Client: The target is a STAS domain-containing protein from Actinomycetes, with the sequence LVVYRYDSPLFFANAEDFLRRAEAAVAAAHHPVHWFLLNAEANVEVDLTAVDTLDLLRDRLAARGVEFTMARVKQDLHDQLAAAGFVDRVSEDRIFATLPTAVRAYAAWHREHLGGTPDGLPREILGP

The starting nanobody, numbered sequentially along its chain, is QVQLVESGGGSVQAGGSLRLSCAASGQTSSILVFGWFRQAPGKEREGVAALFTRSGLTYYADSVKGRFTVSLDNAKNTVYLQMNSLKPEDTALYYCAAVKRASYRPLRPESYAYWGQGTQVTVSA

Predicted complex (target, then binder):
Amino acid sequence: LVVYRYDSPLFFANAEDFLRRAEAAVAAAHHPVHWFLLNAEANVEVDLTAVDTLDLLRDRLAARGVEFTMARVKQDLHDQLAAAGFVDRVSEDRIFATLPTAVRAYAAWHREHLGGTPDGLPREILGP
Amino acid sequence: QVQLVESGGGSVQAGGSLRLSCAASGQTSSILVFGWFRQAPGKEREGVAALFTRSGLTYYADSVKGRFTVSLDNAKNTVYLQMNSLKPEDTALYYCAAVKRASYRPLRPESYAYWGQGTQVTVSA
């Protein structure tokens, strides 16, 4: 599990930087990564370019066997993502209200698919 | 529900080409990934190519890279596999597959929920 927070707005101007940093965070992990969890607390809105970037990130992660998930999605952001169809693509059971809830869901997923509990506690990685 | 129907299989000499089609019907707008798989007699089903419908990203097995091309016609909900420079080793039953949810590994058959019945490709020396 990699927990990532991007402190800048997800707009056209920083979408490529976000994508690069998110992928780098996964590549830098010392253990196999099964979930990438975006902590969206700093992301109150998105434009269409940012949604395309999220789709691209999700597809690239999926190709590596990494599931894209989100936590702390504010209502306005959730509504924008839903209108763009992104919530349906990710599925609501992978969009969490809080980080502890997301971690518990990951632990349940890990137990079901890999057996046992996850090794160690996830450390949140901060983007700019 | 999603239904997948393959067509375009047949017999061809080595070095030839074939184009497989996979027509998708049902709730096709929710499909996130299409995959092409193949299974030769006595062997496990192996991934050949995959296409992510939103981003357009494609993935290929090393054994077919440069020879096969996957593409999608959104208007017809049809995914294609163009197979060029065919070899006898490409002889197999070819399957189309799809999944609505993000695939963990696009060339792994476990990642897919919907499957076609398959179309036979036979490549003679």
């Amino acid at each position: 599990l990699v927990v990532y927070r991007y402190d800048s707005p997800l707009f056209f101007a920083n979408a490529e930087d976000f994508l690069r940093r998110a992928e780098a965070a996964v590549a830098a992990a010392h253990h196999p990564v099964h979930w990438f969890l975006l902590n969206a607390e700093a992301n109150v809105e998105v434009d269409l370019t940012a949604v395309d970037t999220l789709d691209l990130l999700r597809d690239r992660l999926a190709a590596r066997g990494v599931e894209f998930t989100m936590a702390r999605v504010k209502q306005d952001l959730h509504d924008q993502l839903a209108a763009a169809g992104f919530v349906d693509r990710v599925s609501e059971d992978r969009i969490f209200a809080t980080l502890p809830t997301a971690v518990r869901a990951y632990a349940a997923w890990h137990r079901e698919h890999l057996g046992g509990t996850p090794d160690g506690l996830p450390r949140e990685i901060l983007g700019p | 529900q999603v239904q997948l129907v393959e067509s375009g299989g047949g017999s061809v000499q080595a070095g030839g080409s074939l184009r497989l089609s996979c027509a998708a019907s049902g709730q096709t707008s929710s499909i996130l990934v299409f995959g092409w798989f193949r299974q030769a007699p006595g062997k496990e089903r192996e991934g050949v190519a995959a296409l992510f419908t939103r981003s357009g990203l494609t993935y290929y097995a090393d054994s077919v890279k440069g020879r096969f091309t996957v593409s999608l016609d959104n208007a017809k909900n049809t995914v294609y596999l163009q197979m060029n420079s065919l070899k006898p080793e490409d002889t197999a039953l070819y399957y189309c597959a799809a999944v609505k949810r993000a695939s963990y590994r696009p060339l792994r058959p476990e990642s897919y929920a919907y499957w076609g019945q398959g179309t036979q490709v036979t490549v003679s020396a």

Consultant: All structures here are computed, so every effect on binding is a prediction rather than a measurement.

Client: The first design makes the replacement F52Y in CDR2, where Phe52 rests against the target's Asp59 and Ala62. What happens?

Consultant: It is predicted to diminish binding, so the starting design remains the incumbent. No reliable pose emerges, but the added hydroxyl may be hard to accommodate against that helix.

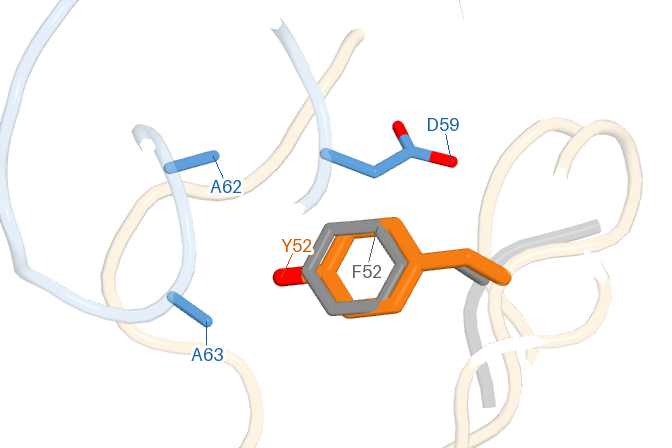
F52Y near target Asp59, Ala62 and Ala63, with the old side chain gray, the new one orange and target residues blue. The close-ups each come from a single predicted structure, whose polar contacts are dashed; the text follows the consensus of the predictions, so the two can differ.

Client: What about Y59L, also in CDR2? The binder's Tyr59 lies against target Ala63.

Consultant: That comes out ahead in the prediction and becomes the incumbent. Leucine keeps the Ala63 contact, while binder Tyr104 loses touch with target Val66. A small methyl group may not need a large ring as its partner, though the contacts leave the gain largely unexplained.

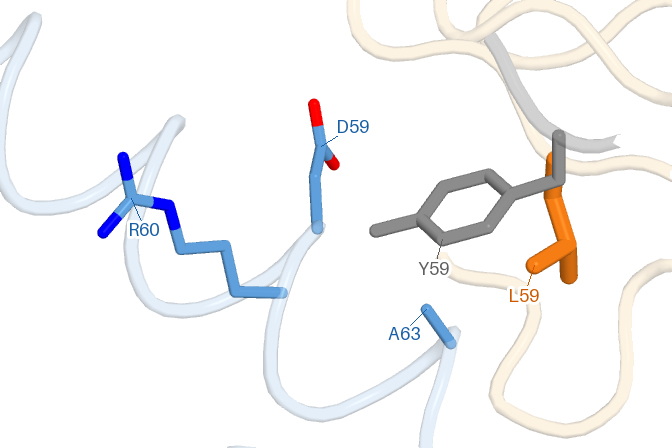
Y59L beside target Asp59, Arg60 and Ala63.

Client: And F52A, at the phenylalanine covering target Asp59 and Ala62?

Consultant: It is predicted to be severely damaging and is dropped. The complex cannot be modeled with confidence. Alanine presumably leaves bare the helix surface that the ring covers.

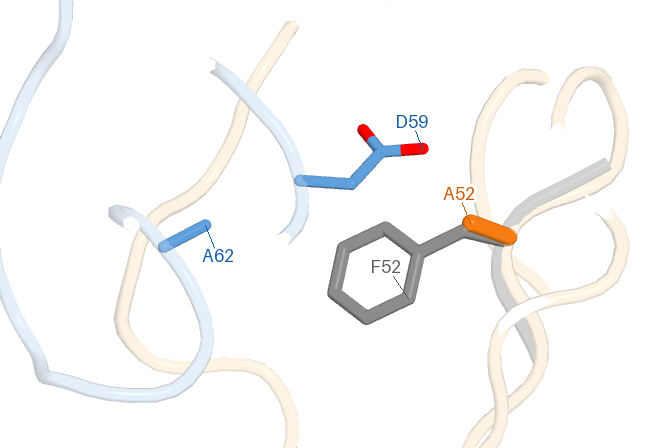
F52A overlaid on the incumbent's pose, with target Asp59 and Ala62.

Client: In CDR3, Ser103 only grazes target Ala62. How does S103R fare?

Consultant: The replacement is predicted to be neutral, and serine stays. Arginine merely brushes the target's Ala62 and Ser91, so its length and charge seem to find no useful partner.

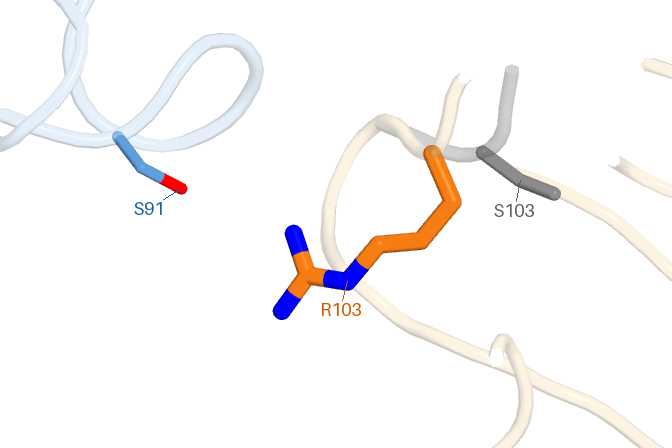
S103R with target Ser91.

Client: Its neighbor Ala102 touches target Arg58 and forms a backbone-to-backbone hydrogen bond with target Arg89. What does A102P do?

Consultant: It is predicted to be tolerated, with no real gain, so the incumbent stands. Proline, which has no amide hydrogen, loses that bond but leans on both arginines. The backbone hydrogen bond between binder Ser55 and target Asp59 also returns, so gains and losses may cancel.

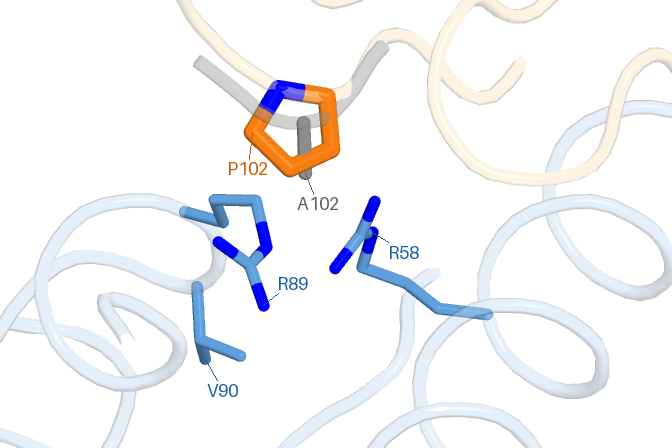
A102P near target Arg58, Arg89 and Val90.

Client: What of L32F in CDR1, where Leu32 sits against the target's Arg58 and Arg89?

Consultant: This design comes out behind in the prediction. Phenylalanine keeps Arg58 but loses Arg89, and binder Ala102 also slips off Arg58. A rigid ring probably fits these arginine side chains less well than leucine does.

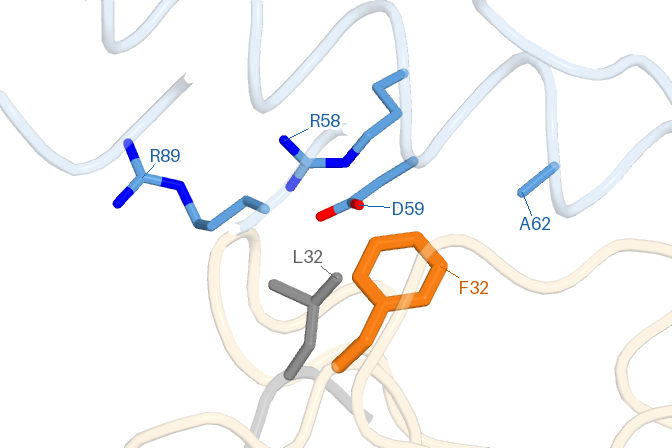
L32F among target Arg58, Asp59, Ala62 and Arg89.

Client: Suppose F52Q, L59M and R105Y come together. Phe52 covers target Asp59 and Ala62, Leu59 meets target Ala63, and CDR3's Arg105 skims target Ala62.

Consultant: The combination is predicted to diminish binding sharply and is discarded. It yields no trustworthy pose. Losing Phe52 is a plausible cause, given the other designs at that position, but the replacements cannot be separated.

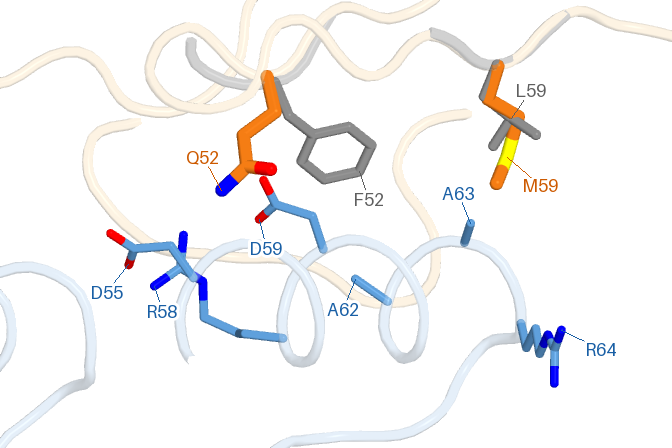
F52Q and L59M overlaid on the incumbent's pose, near target Asp55, Arg58, Asp59, Ala62, Ala63 and Arg64.

Client: In CDR2, Leu57 lies along the target's Asp59 and Arg60. How about L57F?

Consultant: The prediction is that it is deleterious, so leucine stays. The ring keeps both contacts and reaches target Ala63 as well. Nothing there accounts for the loss, but touching more residues evidently need not mean a better fit.

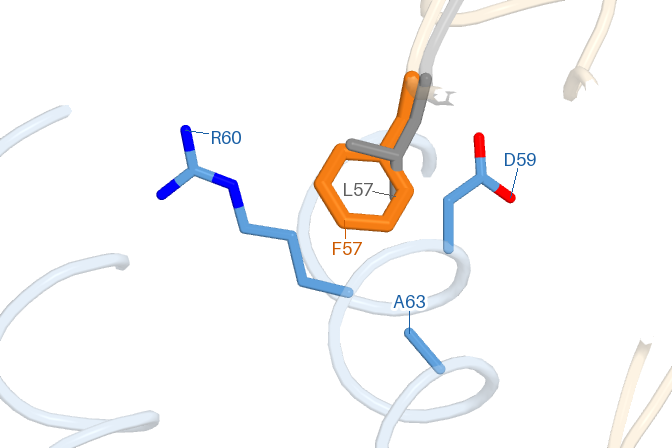
L57F against target Asp59, Arg60 and Ala63.

Client: What about Y104F with R105G in CDR3? Tyr104 rests on target Glu67, and Arg105 has only its faint contact with target Ala62.

Consultant: The pair is predicted to boost binding, making this the incumbent. The pose shifts, and Phe104 settles against the target's Trp109, His113 and Leu114, while Gly105 lightly touches target Ala62 and Gly65. Binder Phe52 gains target Ala63, and backbone hydrogen bonds link binder Ser55 to target Asp59 and binder Lys100 to target Arg58. Binder Leu32, Ser55 and Leu57 give up contacts with target Arg89, Leu56 and Asp59, respectively. Glycine may let the loop bring a less polar ring to an aromatic patch, though neither replacement can be credited alone.

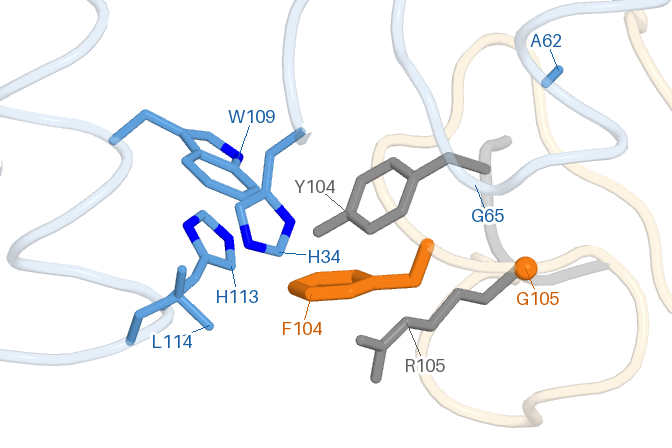
Y104F and R105G, with the old binder laid onto the new pose, near target His34, Ala62, Gly65, Trp109, His113 and Leu114.

Client: Arg101 in CDR3 now forms salt bridges with target Glu67 and Asp93, and lies against Glu67 and the like-charged target Arg94. What does R101K do?

Consultant: It is predicted to be damaging and is not kept. Lysine retains the Asp93 bridge and stays near Arg94, but loses Glu67. Binder Phe104 also leaves target Leu114, while binder Leu57 gains target Arg60. Perhaps lysine keeps the repulsion from Arg94 without reaching Glu67, a useful partner on the target's strand.

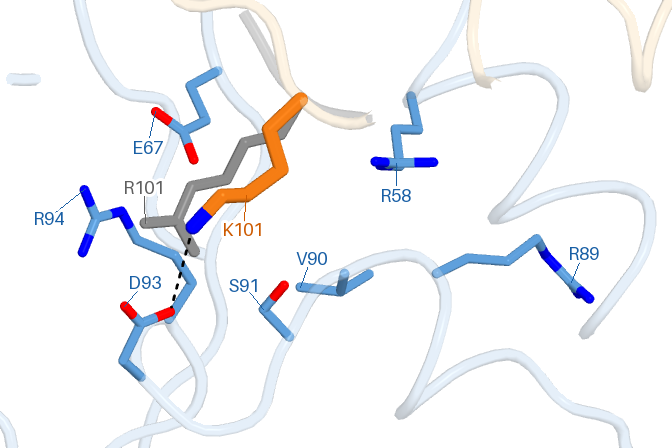
R101K among target Arg58, Glu67, Arg89, Val90, Ser91, Asp93 and Arg94.

Client: And L59Q with S103V? Leu59 contacts target Ala63, while Ser103 now hydrogen-bonds to target Glu67 and touches target Trp109.

Consultant: In the prediction, that design falls behind the incumbent. Gln59 hardly reaches Ala63, Val103 keeps Trp109 but cannot make the hydrogen bond, and binder Phe104 loses target Leu114. The missing hydroxyl is a reasonable suspect, although either replacement could contribute.

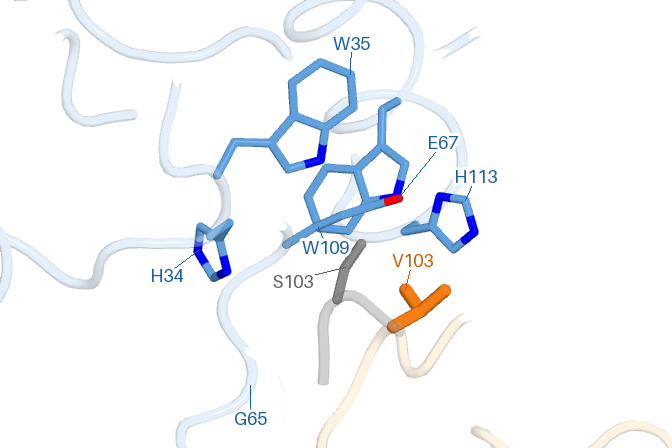
S103V near target His34, Trp35, Gly65, Glu67, Trp109 and His113.

Client: In CDR1, Ser30 brushes the target's Asp88 and Arg89, and Leu32 leans on target Arg58. How do S30Q and L32Y fare together?

Consultant: They are predicted to be deleterious, and both are dropped. Gln30 finds no stable partner. Tyr32 touches Arg58 and hydrogen-bonds to target Asp59, and binder Leu57 gains target Asp59 and Arg60. However, binder Lys100 loses its backbone bond to Arg58, and binder Arg101 loses target Glu67. As with L32F, a ring here may unsettle CDR3, though S30Q could share responsibility.

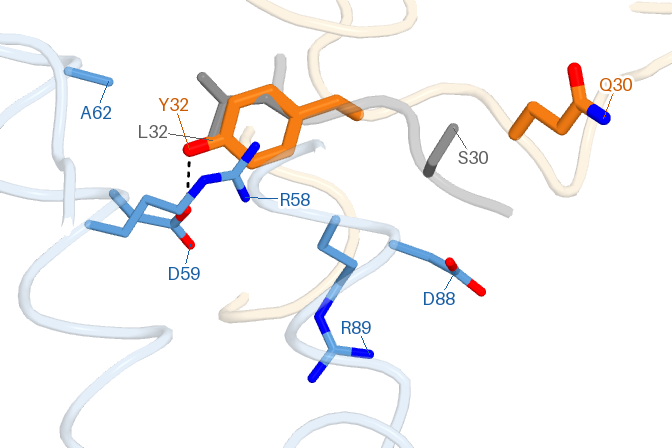
L32Y and S30Q near target Arg58, Asp59, Ala62, Asp88 and Arg89.

Client: What about I31T, L59Q and R101T? CDR1's Ile31 has no lasting target contact, Leu59 meets target Ala63, and Arg101 bridges target Glu67 and Asp93 beside target Arg94.

Consultant: This set is predicted to be advantageous and becomes the incumbent. Thr31 remains out of steady contact, and Gln59 only skims Ala63. Thr101 gives up the salt bridges but stays against Glu67 and hydrogen-bonds to target Arg58. Binder Leu32, Ser55 and Leu57 recover target Arg89, Leu56 and Asp59, respectively, while binder Ser103 loses target Trp109 and binder Phe104 loses target Leu114.

Unlike lysine, threonine keeps Glu67 and removes a positive charge from an arginine-rich area. That may explain the gain, but no design isolates it. Gln59 appears in both a losing and a winning design, so its own effect is unclear.

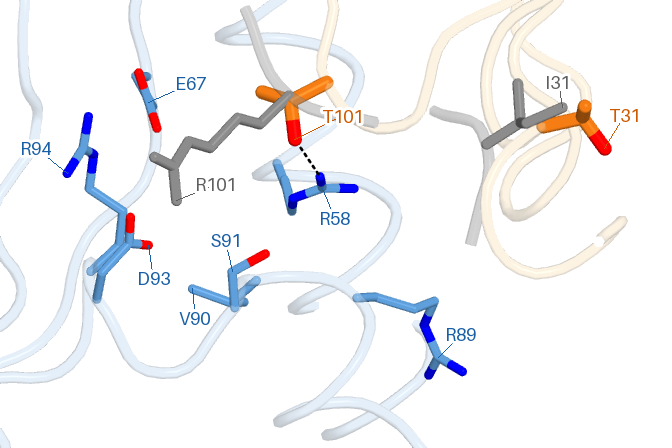
R101T and I31T, with target Arg58, Glu67, Arg89, Val90, Ser91, Asp93 and Arg94.

Client: Pro106 in CDR3 sits against target Ala63. What happens with P106V?

Consultant: Binding is predicted to diminish greatly, so proline stays. Valine loses Ala63 and just grazes target Ala62. Binder Ser103 and Phe104 regain target Trp109 and Leu114, but binder Leu32 and Lys100 come away from target Arg89, and binder Ser55 from target Leu56. Proline's constrained backbone probably shapes the loop in a way that supports the wider interface.

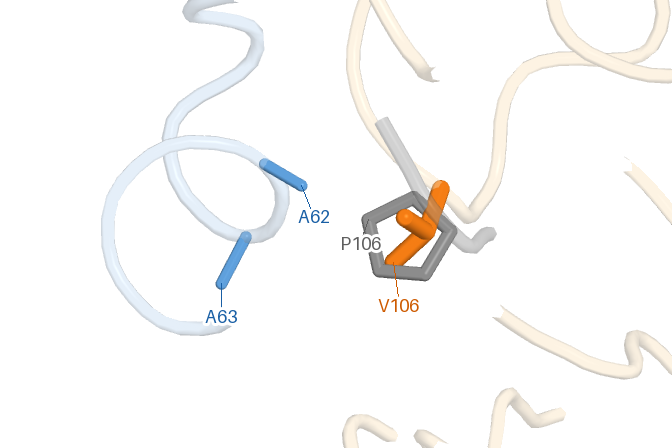
P106V beside target Ala62 and Ala63.

Client: And S55R in CDR2? Ser55 nestles against target Leu56 and Asp59, bonding to Asp59 through both backbone and side chain.

Consultant: It is predicted to be highly deleterious and is rejected. No dependable pose is found. Although arginine could in principle pair with aspartate, it is probably too large for a spot where serine makes close hydrogen bonds.

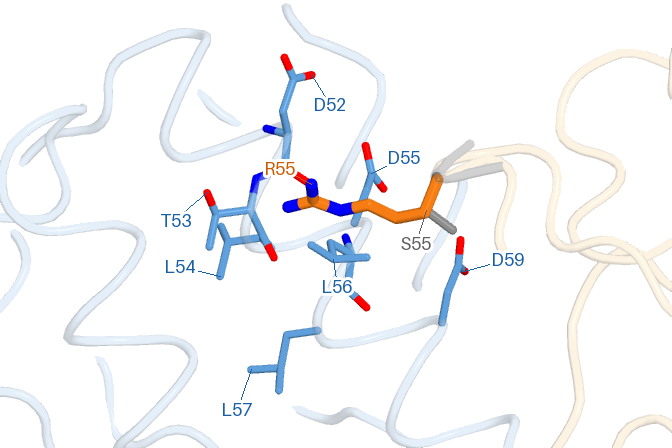
S55R overlaid on the incumbent's pose, near target Asp52, Thr53, Leu54, Asp55, Leu56, Leu57 and Asp59.

Client: Which design is best overall?

Consultant: The one carrying I31T, Y59Q, R101T, Y104F and R105G. It comes out far ahead of the start in the prediction, with a confidently modeled interface. Its sequence is QVQLVESGGGSVQAGGSLRLSCAASGQTSSTLVFGWFRQAPGKEREGVAALFTRSGLTQYADSVKGRFTVSLDNAKNTVYLQMNSLKPEDTALYYCAAVKTASFGPLRPESYAYWGQGTQVTVSA

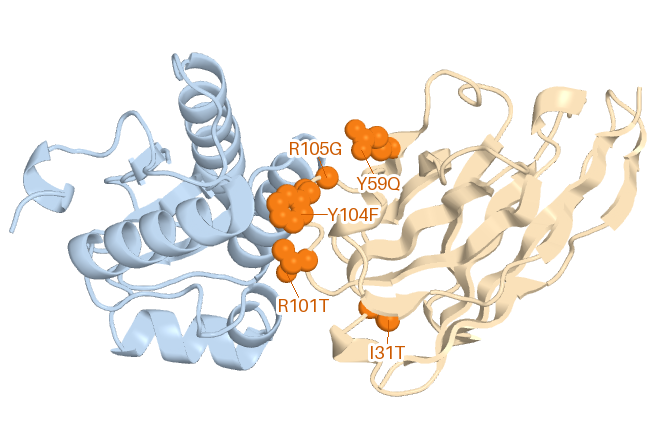
The final complex, with the target pale blue, the binder pale orange and side chains that differ from the start as orange spheres.

Client: So what does this target want from a binder?

Consultant: The predictions favor a close CDR2 fit on the target helix running from Asp55 to Ala63. That means binder Phe52 over Asp59, Ala62 and Ala63, a small serine at 55 bonding to Asp59, and leucine at 57 along Asp59 and Arg60. Binder Arg54 adds a salt bridge to Asp55, though no replacement tests it. In CDR1, they favor leucine at 32 against target Arg89.

In CDR3, the favored design has Lys100, also untested, hydrogen-bonding to target Arg58, Asp88 and Ser91. It places small hydroxyl side chains at 101 and 103, bonding to target Arg58 and Glu67, respectively. Phe104, paired with Gly105, meets target Trp109 and His113, and Pro106 rests on target Ala63.

On the binder, the predictions argue against replacing Phe52 or Pro106, and against a bulky side chain at 55, rings at 32 or 57, and lysine at 101.